# Mutating a nanobody against a bacterial ferredoxin

The target was the ferredoxin component of 3-phenylpropionate/trans-cinnamate dioxygenase from Marinagarivorans.

Target sequence: MAFYALAKTNELTEGFKRSIKLPSIAVLIFVHENELYIIEDRCPHMDIPLVTGTLEASGDEGAIRCRAHGIAFNLATGKAEGMWADTLNCLNAFVPVYRDYTVGIDIDDADEDRE

Starting nanobody, numbered sequentially rather than by an antibody scheme: QVQLQESGGGLVQAGGSLRLSCAASGSTSNIYLMGWYRQAPGKQRELVAHSFRNGNTEYADSVKGRFTISRDNAKNTVYLQMNSLKPEDTAVYYCNALSRLRNGRFRFYWGQGTQVTVSS

Here is the predicted structure of the unmutated complex.
């Protein structure tokens, strides 16, 4: 496991959104409706970056809609909404790790082969 | 759920002092930080101070040396001691808390705010 700092705790206000490229994946960290989310910055449908998508209210759960084909994903479950729910993988979500002034993620660093 | 209740705001002359309090209630065992933000009319909400569970703190540059945040973990209460107040400190002061939910997600909670007015 390696820790990757993604944001300062003091910048995590409503509407904050940042895409960060890590060695093996890109991650999207954002605050929507007072809740912090960290997901892979990749739409499950066609790998389009989700940073270009739209955050929507969906009751108390929220959704992110991919720009390319308009597929929305529920932020609480990661599941695609509507007809896509049974055909697409869920969002790849990460558990936030809090270290005082920073928030980030721990990920498996098995892919840090540099060659 | 976490509920936050601020108190201690008011009107004070420049150079004076106030102490704000914020009591947290509800599911308080997973609060990772408590703190204060402020918002003046027509401006964005800005950090004033954070108090982390481990005792570390941080402050906005504009208040360093004048404001002190402290925390009573037994009461789940955070305090902001505000000294050497200036008219530019006039704002609504909001308590906030960051709490871990089930499944590892984090949620921010906000109080209703308390007005601080600093006059010449």
């Amino acid at each position: 496991m390696a820790f990757y700092a993604l944001a300062k705790t003091n910048e995590l206000t409503e509407g904050f959104k940042r895409s960060i490229k890590l060695p093996s994946i890109a991650v999207l960290i954002f605050v929507h409706e007072n809740e912090l989310y960290i997901i892979e910055d990749r739409c499950p449908h066609m790998d389009i970056p989700l940073v270009t998508g739209t955050l929507e209210a969906s009751g108390d759960e929220g959704a992110i809609r991919c720009r390319a084909h308009g597929i929305a994903f529920n932020l609480a479950t990661g599941k695609a909404e509507g007809m896509w729910a049974d055909t697409l993988n869920c969002l790849n979500a990460f558990v936030p790790v809090y270290r005082d002034y920073t928030v980030g993620i721990d990920i498996d660093d098995a892919d840090e082969d540099r060659e | 759920q976490v509920q936050l209740q601020e108190s201690g705001g008011g009107l004070v002359q420049a150079g004076g002092s106030l102490r704000l309090s914020c009591a947290a209630s509800g599911s308080t065992s997973n609060i990772y930080l408590m703190g204060w933000y402020r918002q003046a009319p027509g401006k964005q909400r800005e950090l004033v101070a954070h108090s982390f569970r481990n005792g570390n703190t941080e402050y906005a540059d504009s208040v360093k040396g004048r404001f002190t945040i402290s925390r009573d973990n037994a009461k789940n209460t955070v305090y902001l001691q505000m000294n050497s107040l200036k008219p530019e400190d006039t704002a609504v002061y909001y308590c906030n808390a960051l709490s871990r939910l089930r499944n590892g997600r984090f949620r921010f909670y906000w109080g209703q705010g308390t007005q601080v007015t600093v006059s010449s």

Every structure and binding effect described here was computed, not measured.

In the first design, L33Y with F108N, the binder's predicted hold on the target was weaker than at the start. Binder Leu33, in CDR1, had only grazed target Thr9. Phe108, in CDR3, had rested against the target's Leu12, Val31 and Asn34, with a backbone hydrogen bond to the last. The variant gave no reliable bound structure. A polar asparagine plausibly suited that greasy patch poorly, though neither mutation was tested alone.

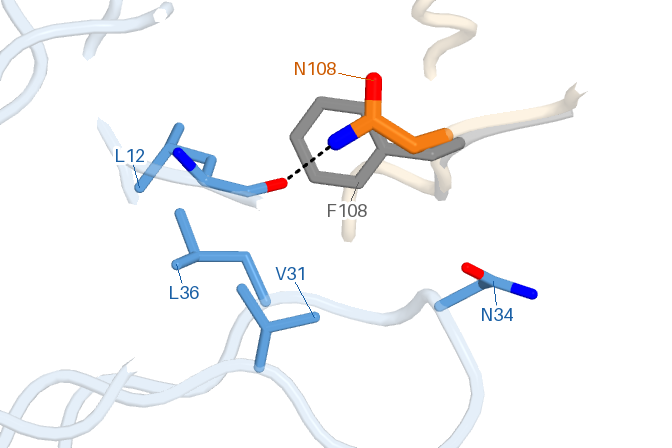
F108N beside target Leu12, Val31, Asn34 and Leu36, with the old side chain in gray, the new one in orange and target residues in blue. In every panel, a dashed line is a polar contact in that particular model; a bond that most other predictions lack is treated as absent in the text.

Introducing F52M and G104Y into the starting binder gave looser predicted binding. The CDR2 ring of Phe52 had lain against target Asp100 and Tyr101, while Gly104 in CDR3 had skimmed target Val95 and Pro96. The new complex was too uncertain to read. Flexible methionine may have been a poor substitute for a flat ring, or tyrosine may have crowded the glycine's place.

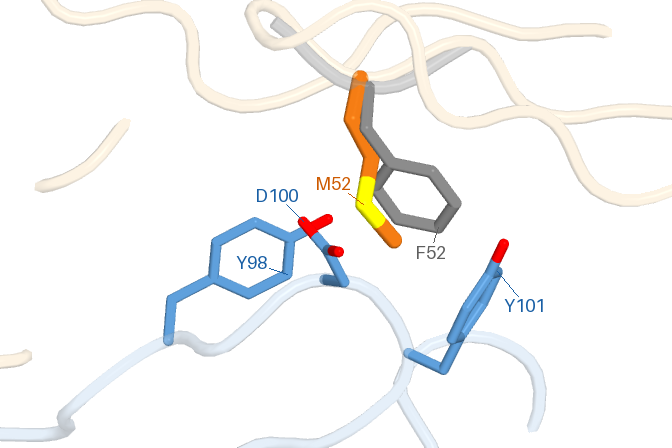
F52M, laid onto the earlier design's pose, near target Tyr98, Asp100 and Tyr101.

The starting binder was next altered by F52I and L98S, and its modelled grip loosened. Besides replacing the Phe52 ring, this design shrank the binder's Leu98, a CDR3 residue that had leaned on the target's Tyr98. No dependable placement emerged, but losing nonpolar surface at both sites was a reasonable explanation.

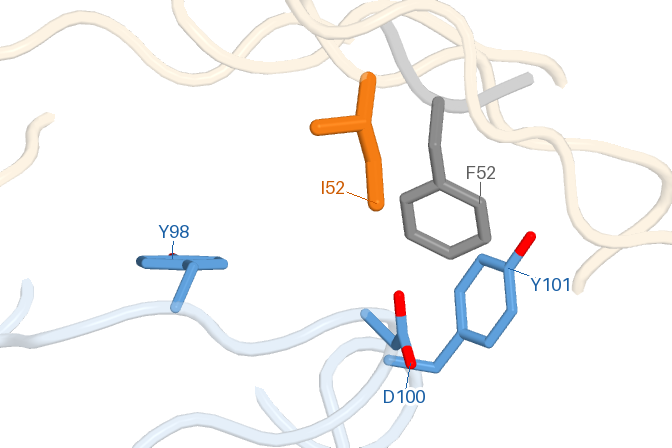
F52I with target Tyr98, Asp100 and Tyr101.

The design with R105H and R107K was expected to bind more weakly than the start. Both CDR3 arginines had formed salt bridges with target Glu35. Histidine is mostly uncharged at neutral pH, and lysine keeps the charge without arginine's broad hydrogen-bonding head. The pairing with Glu35 probably suffered, although there was no trustworthy structure to confirm it.

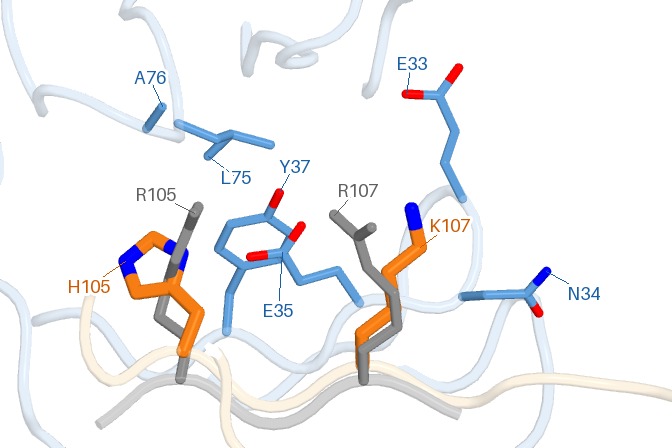
R105H and R107K around target Glu35, with Glu33, Asn34 and Tyr37.

Compared with the start, the binder carrying N54D and R107K showed a loss of predicted affinity. Asn54 in CDR2 had hydrogen-bonded to target Asp100, so an aspartate there would have brought like charges together. Lysine at 107 may also have weakened the link to target Glu35. With the binding mode unresolved, either could have been responsible, and the starting binder remained the best design so far.

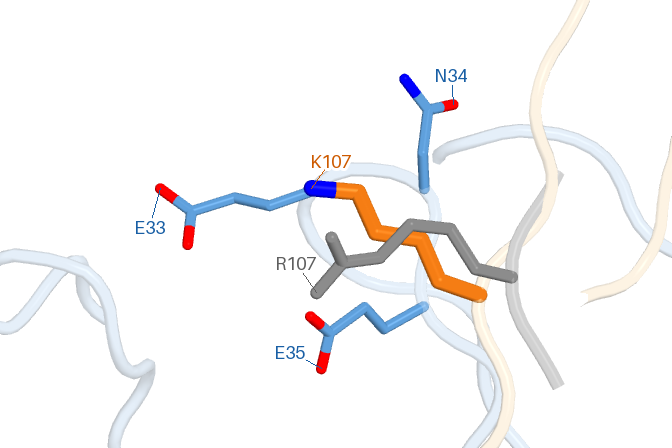
R107K beside target Glu33, Asn34 and Glu35.

Next came L33Y with N54G, predicted to bind far more tightly than the start. Where leucine had scarcely reached target Thr9, the binder's Tyr33 settled against it. Gly54 gave up the hydrogen bond to target Asp100 and made no lasting contact, while binder Phe108 gained contact with target Leu36. The larger ring may have filled space over Thr9, and glycine may have let CDR2 relax, but their contributions could not be separated. Both mutations were carried forward in the new best design so far.

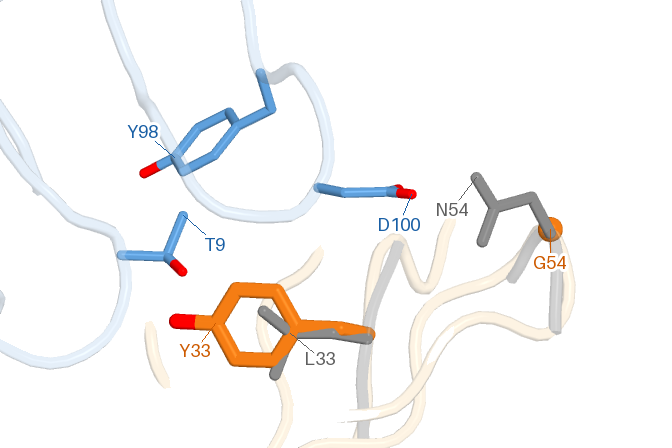
L33Y and N54G with target Thr9, Tyr98 and Asp100.

In the design that added F106I and F108L, the computed hold was much weaker. Binder Phe106 had lain against target Pro96 and Tyr98, with its backbone hydrogen-bonded to that of Leu36, and Phe108 had covered the neighboring patch around target Leu12 and Val31. The variant could not be placed with confidence. Shrinking both rings may have left too little surface to seat this stretch of CDR3.

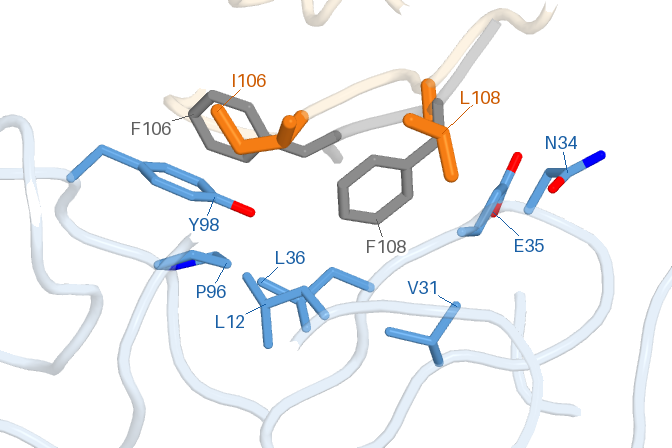
F106I and F108L, laid onto the earlier design's pose, among target Leu12, Val31, Leu36, Pro96 and Tyr98.

Putting F52Y and G54D into the best design so far led to much looser predicted binding. Binder Phe52 had contacted target Asp100 and Tyr101, whereas Gly54 had no regular partner. The new contacts were uncertain, but an aspartate had again been placed where target Asp100 could repel it. The added hydroxyl at 52 may have contributed too.

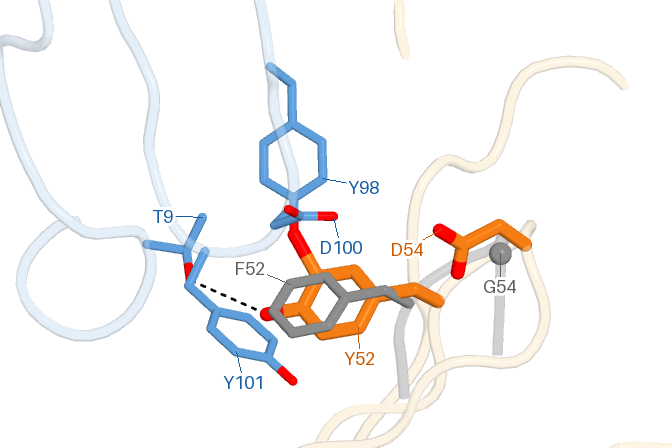
F52Y and G54D near target Thr9, Tyr98, Asp100 and Tyr101.

The binder was then altered by F106I and R107L, which greatly loosened its modelled grip. These mutations removed the ring that had met target Pro96 and Tyr98, along with a positive charge that had paired with target Glu35. No convincing complex was found. Leucine cannot form a salt bridge, and branched isoleucine may have fitted poorly where a flat ring had been.

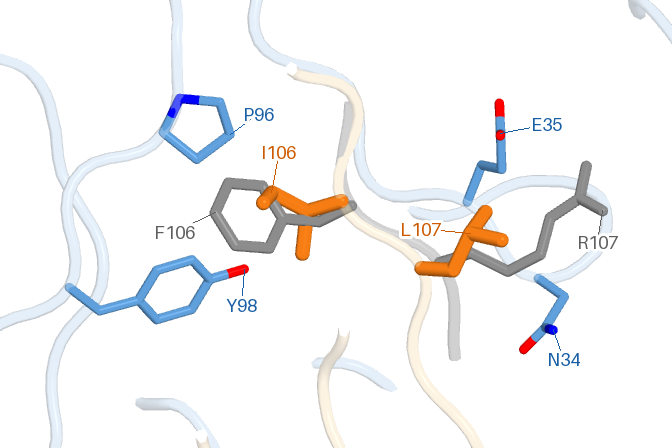
F106I and R107L with target Asn34, Glu35, Pro96 and Tyr98.

The F52Y and F108L design was expected to bind more weakly than the best design so far. Binder Tyr52 kept the contacts with target Asp100 and Tyr101 and also reached Thr9, forming a hydrogen bond. Leu108 retained its contacts with target Leu12, Val31 and Asn34, backbone bond included, but lost Leu36. That loss may have mattered, or the new hydrogen bond may not have repaid the cost of taking a hydroxyl out of water.

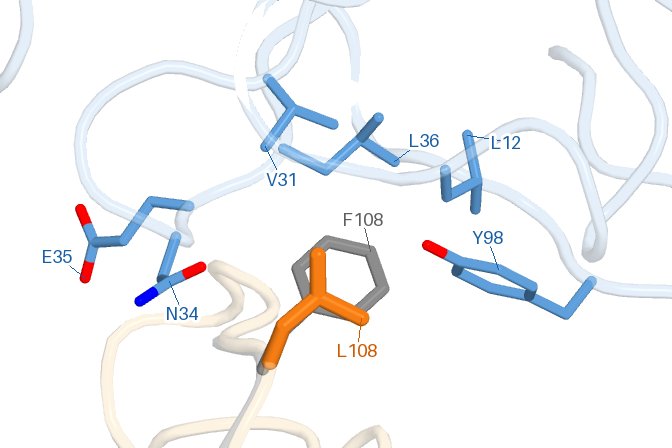
F108L among target Leu12, Val31, Asn34 and Leu36.

Against the best design so far, the binder carrying M34L and F108L showed a large loss of computed affinity. Binder position 34, in CDR1, had no persistent target contact as either methionine or leucine. Leu108 again fell short of target Leu36, and framework Trp110 lost its hydrogen bond to target Asn34, although Arg105 gained contact with target Tyr37. These shifts did not readily explain so large a drop. Position 34 usually points into a nanobody's core, so M34L might have disturbed the support for the loops.

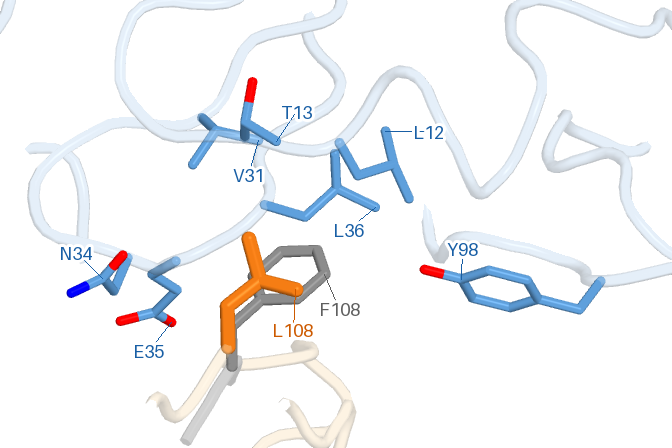
F108L with target Leu12, Thr13, Val31, Asn34 and Leu36.

Next came F52K with L101N, predicted to be far looser than the best design so far. Lysine replaced the ring that had rested on target Asp100 and Tyr101, and asparagine replaced the binder's Leu101, a CDR3 residue that had only brushed target Glu35. The bound arrangement was left unclear. A positive charge near Asp100 might look attractive, but it may not have made up for the lost aromatic surface.

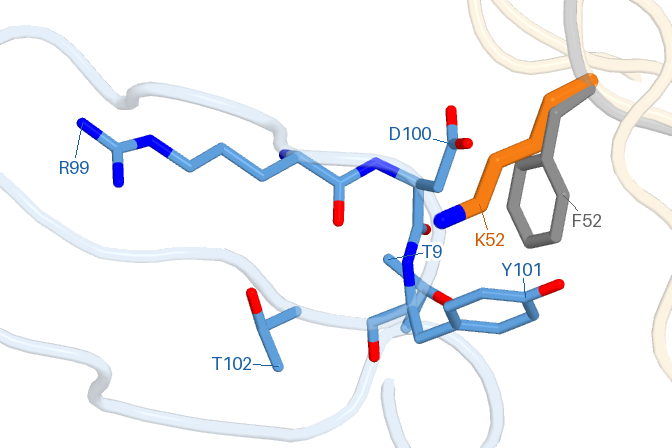
F52K, laid onto the earlier design's pose, near target Thr9, Arg99, Asp100 and Tyr101.

In the Y32I and F108N design, the predicted hold was much weaker. Binder Tyr32, in CDR1, had sat against target Tyr98, and Phe108 had covered target Leu12, Val31 and Leu36. No reliable structure resulted, just as with the earlier asparagine at 108. That added to the suspicion that the patch needed a nonpolar partner, though Y32I could have shared the blame.

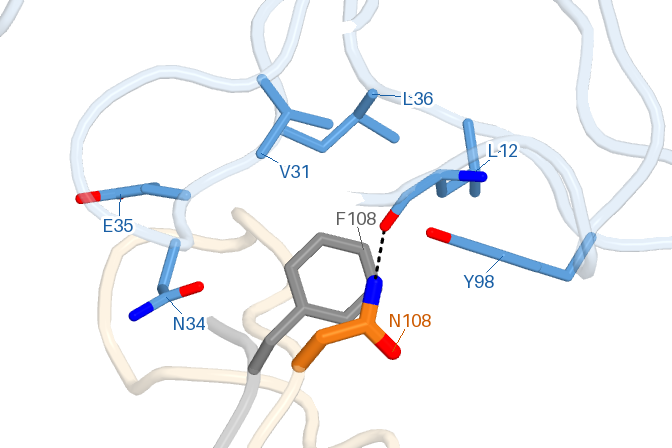
F108N facing target Leu12, Val31, Asn34 and Leu36.

Introducing Y32L and Y33F gave tighter predicted binding. Binder Leu32 stayed against target Tyr98 and added a hydrogen bond to it through the backbone, while Phe33 kept target Thr9 and also reached Tyr98. Elsewhere, binder Asn56 gained contact with target Tyr101, and Phe106 with target Leu36 and Val103, as Phe108 let go of Leu36. The less polar CDR1 pair may have allowed a closer fit around Tyr98. Both mutations joined N54G in the new best design so far.

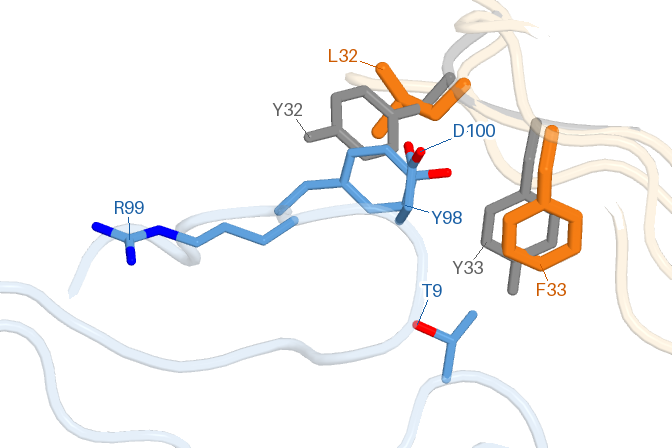
Y32L and Y33F beside target Thr9, Tyr98, Arg99 and Asp100.

That binder was altered by N56M and R107K, and its computed grip loosened. In CDR2, Met56 still touched target Tyr101 but lacked asparagine's hydrogen bond to Asp100. Lys107 only skirted target Glu33, Asn34 and Glu35, without arginine's salt bridge to Glu35. Either lost polar interaction could have explained the result, and keeping the positive charge had not been enough to keep the bridge.

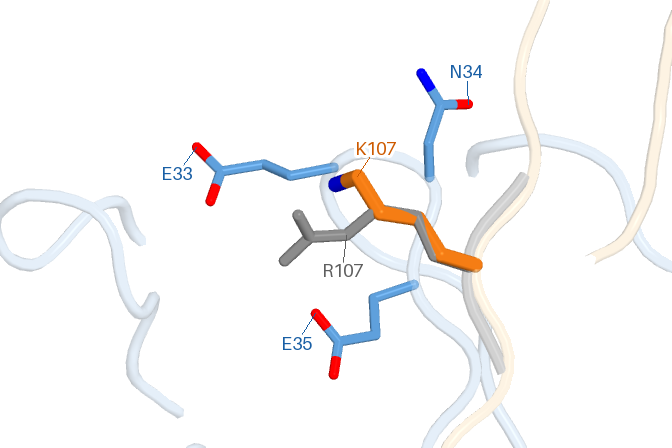
R107K near target Glu33, Asn34 and Glu35.

The L101I and F108L design was expected to bind more tightly than the best design so far. Binder Ile101 grazed target Glu35 as leucine had, and Leu108 preserved the contacts with target Leu12, Val31 and Asn34, including the backbone bond. Binder Trp110 gained contact with target Thr13, while Phe33 drew away from target Tyr98 and His50 from target Thr9. The contacts did not clearly explain the gain. F108L had previously appeared only in losing designs, and perhaps it cost less now that Phe106 covered target Leu36. Both mutations were kept.

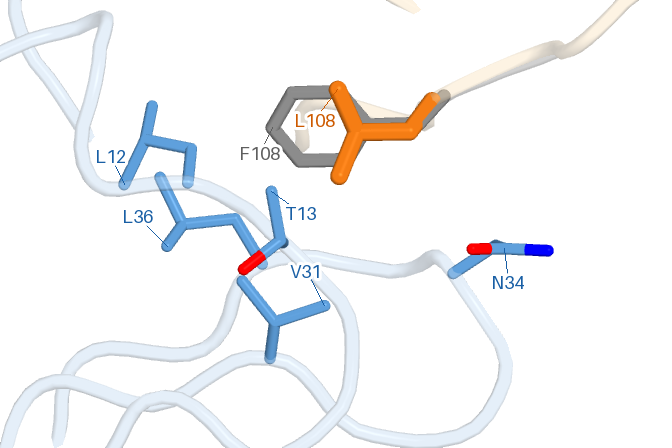
F108L among target Leu12, Thr13, Val31, Asn34 and Leu36.

Next came L98Y with R105Y, predicted to be far looser than that updated design. Binder Leu98 had made only glancing contact with target Leu12 and Tyr98, while Arg105 had lain along target Glu35 and formed a salt bridge with it. The variant had no well-defined bound position. Losing the charge was a likely cause, and a bulky ring at 98 may also have crowded the interface.

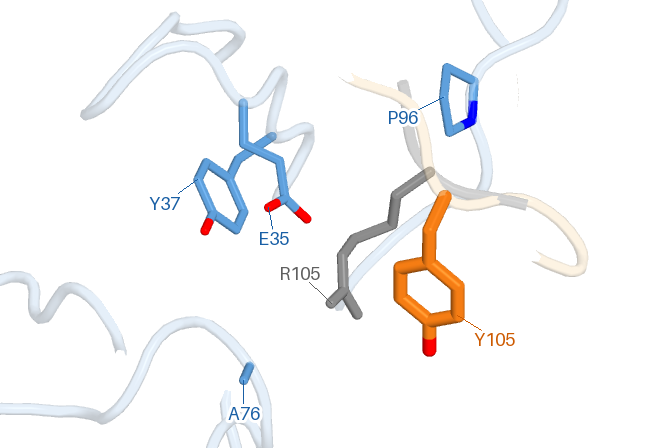
R105Y, laid onto the earlier design's pose, with target Glu35, Tyr37, Ala76 and Pro96.

The best design overall differed from the start by Y32L, L33F, N54G, L101I and F108L. It had a confidently modelled interface and was predicted to bind far better than the starting nanobody.

Final sequence: QVQLQESGGGLVQAGGSLRLSCAASGSTSNILFMGWYRQAPGKQRELVAHSFRGGNTEYADSVKGRFTISRDNAKNTVYLQMNSLKPEDTAVYYCNALSRIRNGRFRLYWGQGTQVTVSS

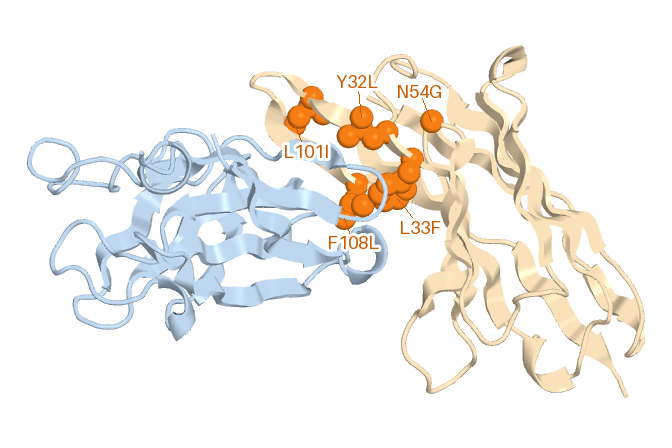
The whole final complex, with the target in pale blue, the binder in pale orange and the side chains that differ from the start as orange spheres.

Against this target, the predictions favored a CDR3 whose backbone paired with target Leu36 and Asn34 through binder positions 106 and 108. They favored phenylalanine at 106, spread over target Leu36, Pro96, Tyr98 and Val103, and a hydrophobic residue at 108 against Leu12 and Val31, with the choice of leucine or phenylalanine apparently depending on context. Arginines at 105 and 107 were the preferred partners for target Glu35.

In the other loops, they favored binder Leu32 against target Tyr98, an aromatic ring at 33 over target Thr9, and Phe52 and Asn56 against target Asp100 and Tyr101, with glycine at 54. The binder's Tyr37, Leu47, His50 and Glu58 gathered around target Asn10, but these were never varied.

The predictions disfavored designs with asparagine at 108, aspartate at 54, or a replacement for Met34, Phe52, Asn56, Leu98, Phe106, Arg105 or Arg107 of the binder. Because every design paired its mutations, these preferences were inferences, best supported where the same pattern returned with different partners.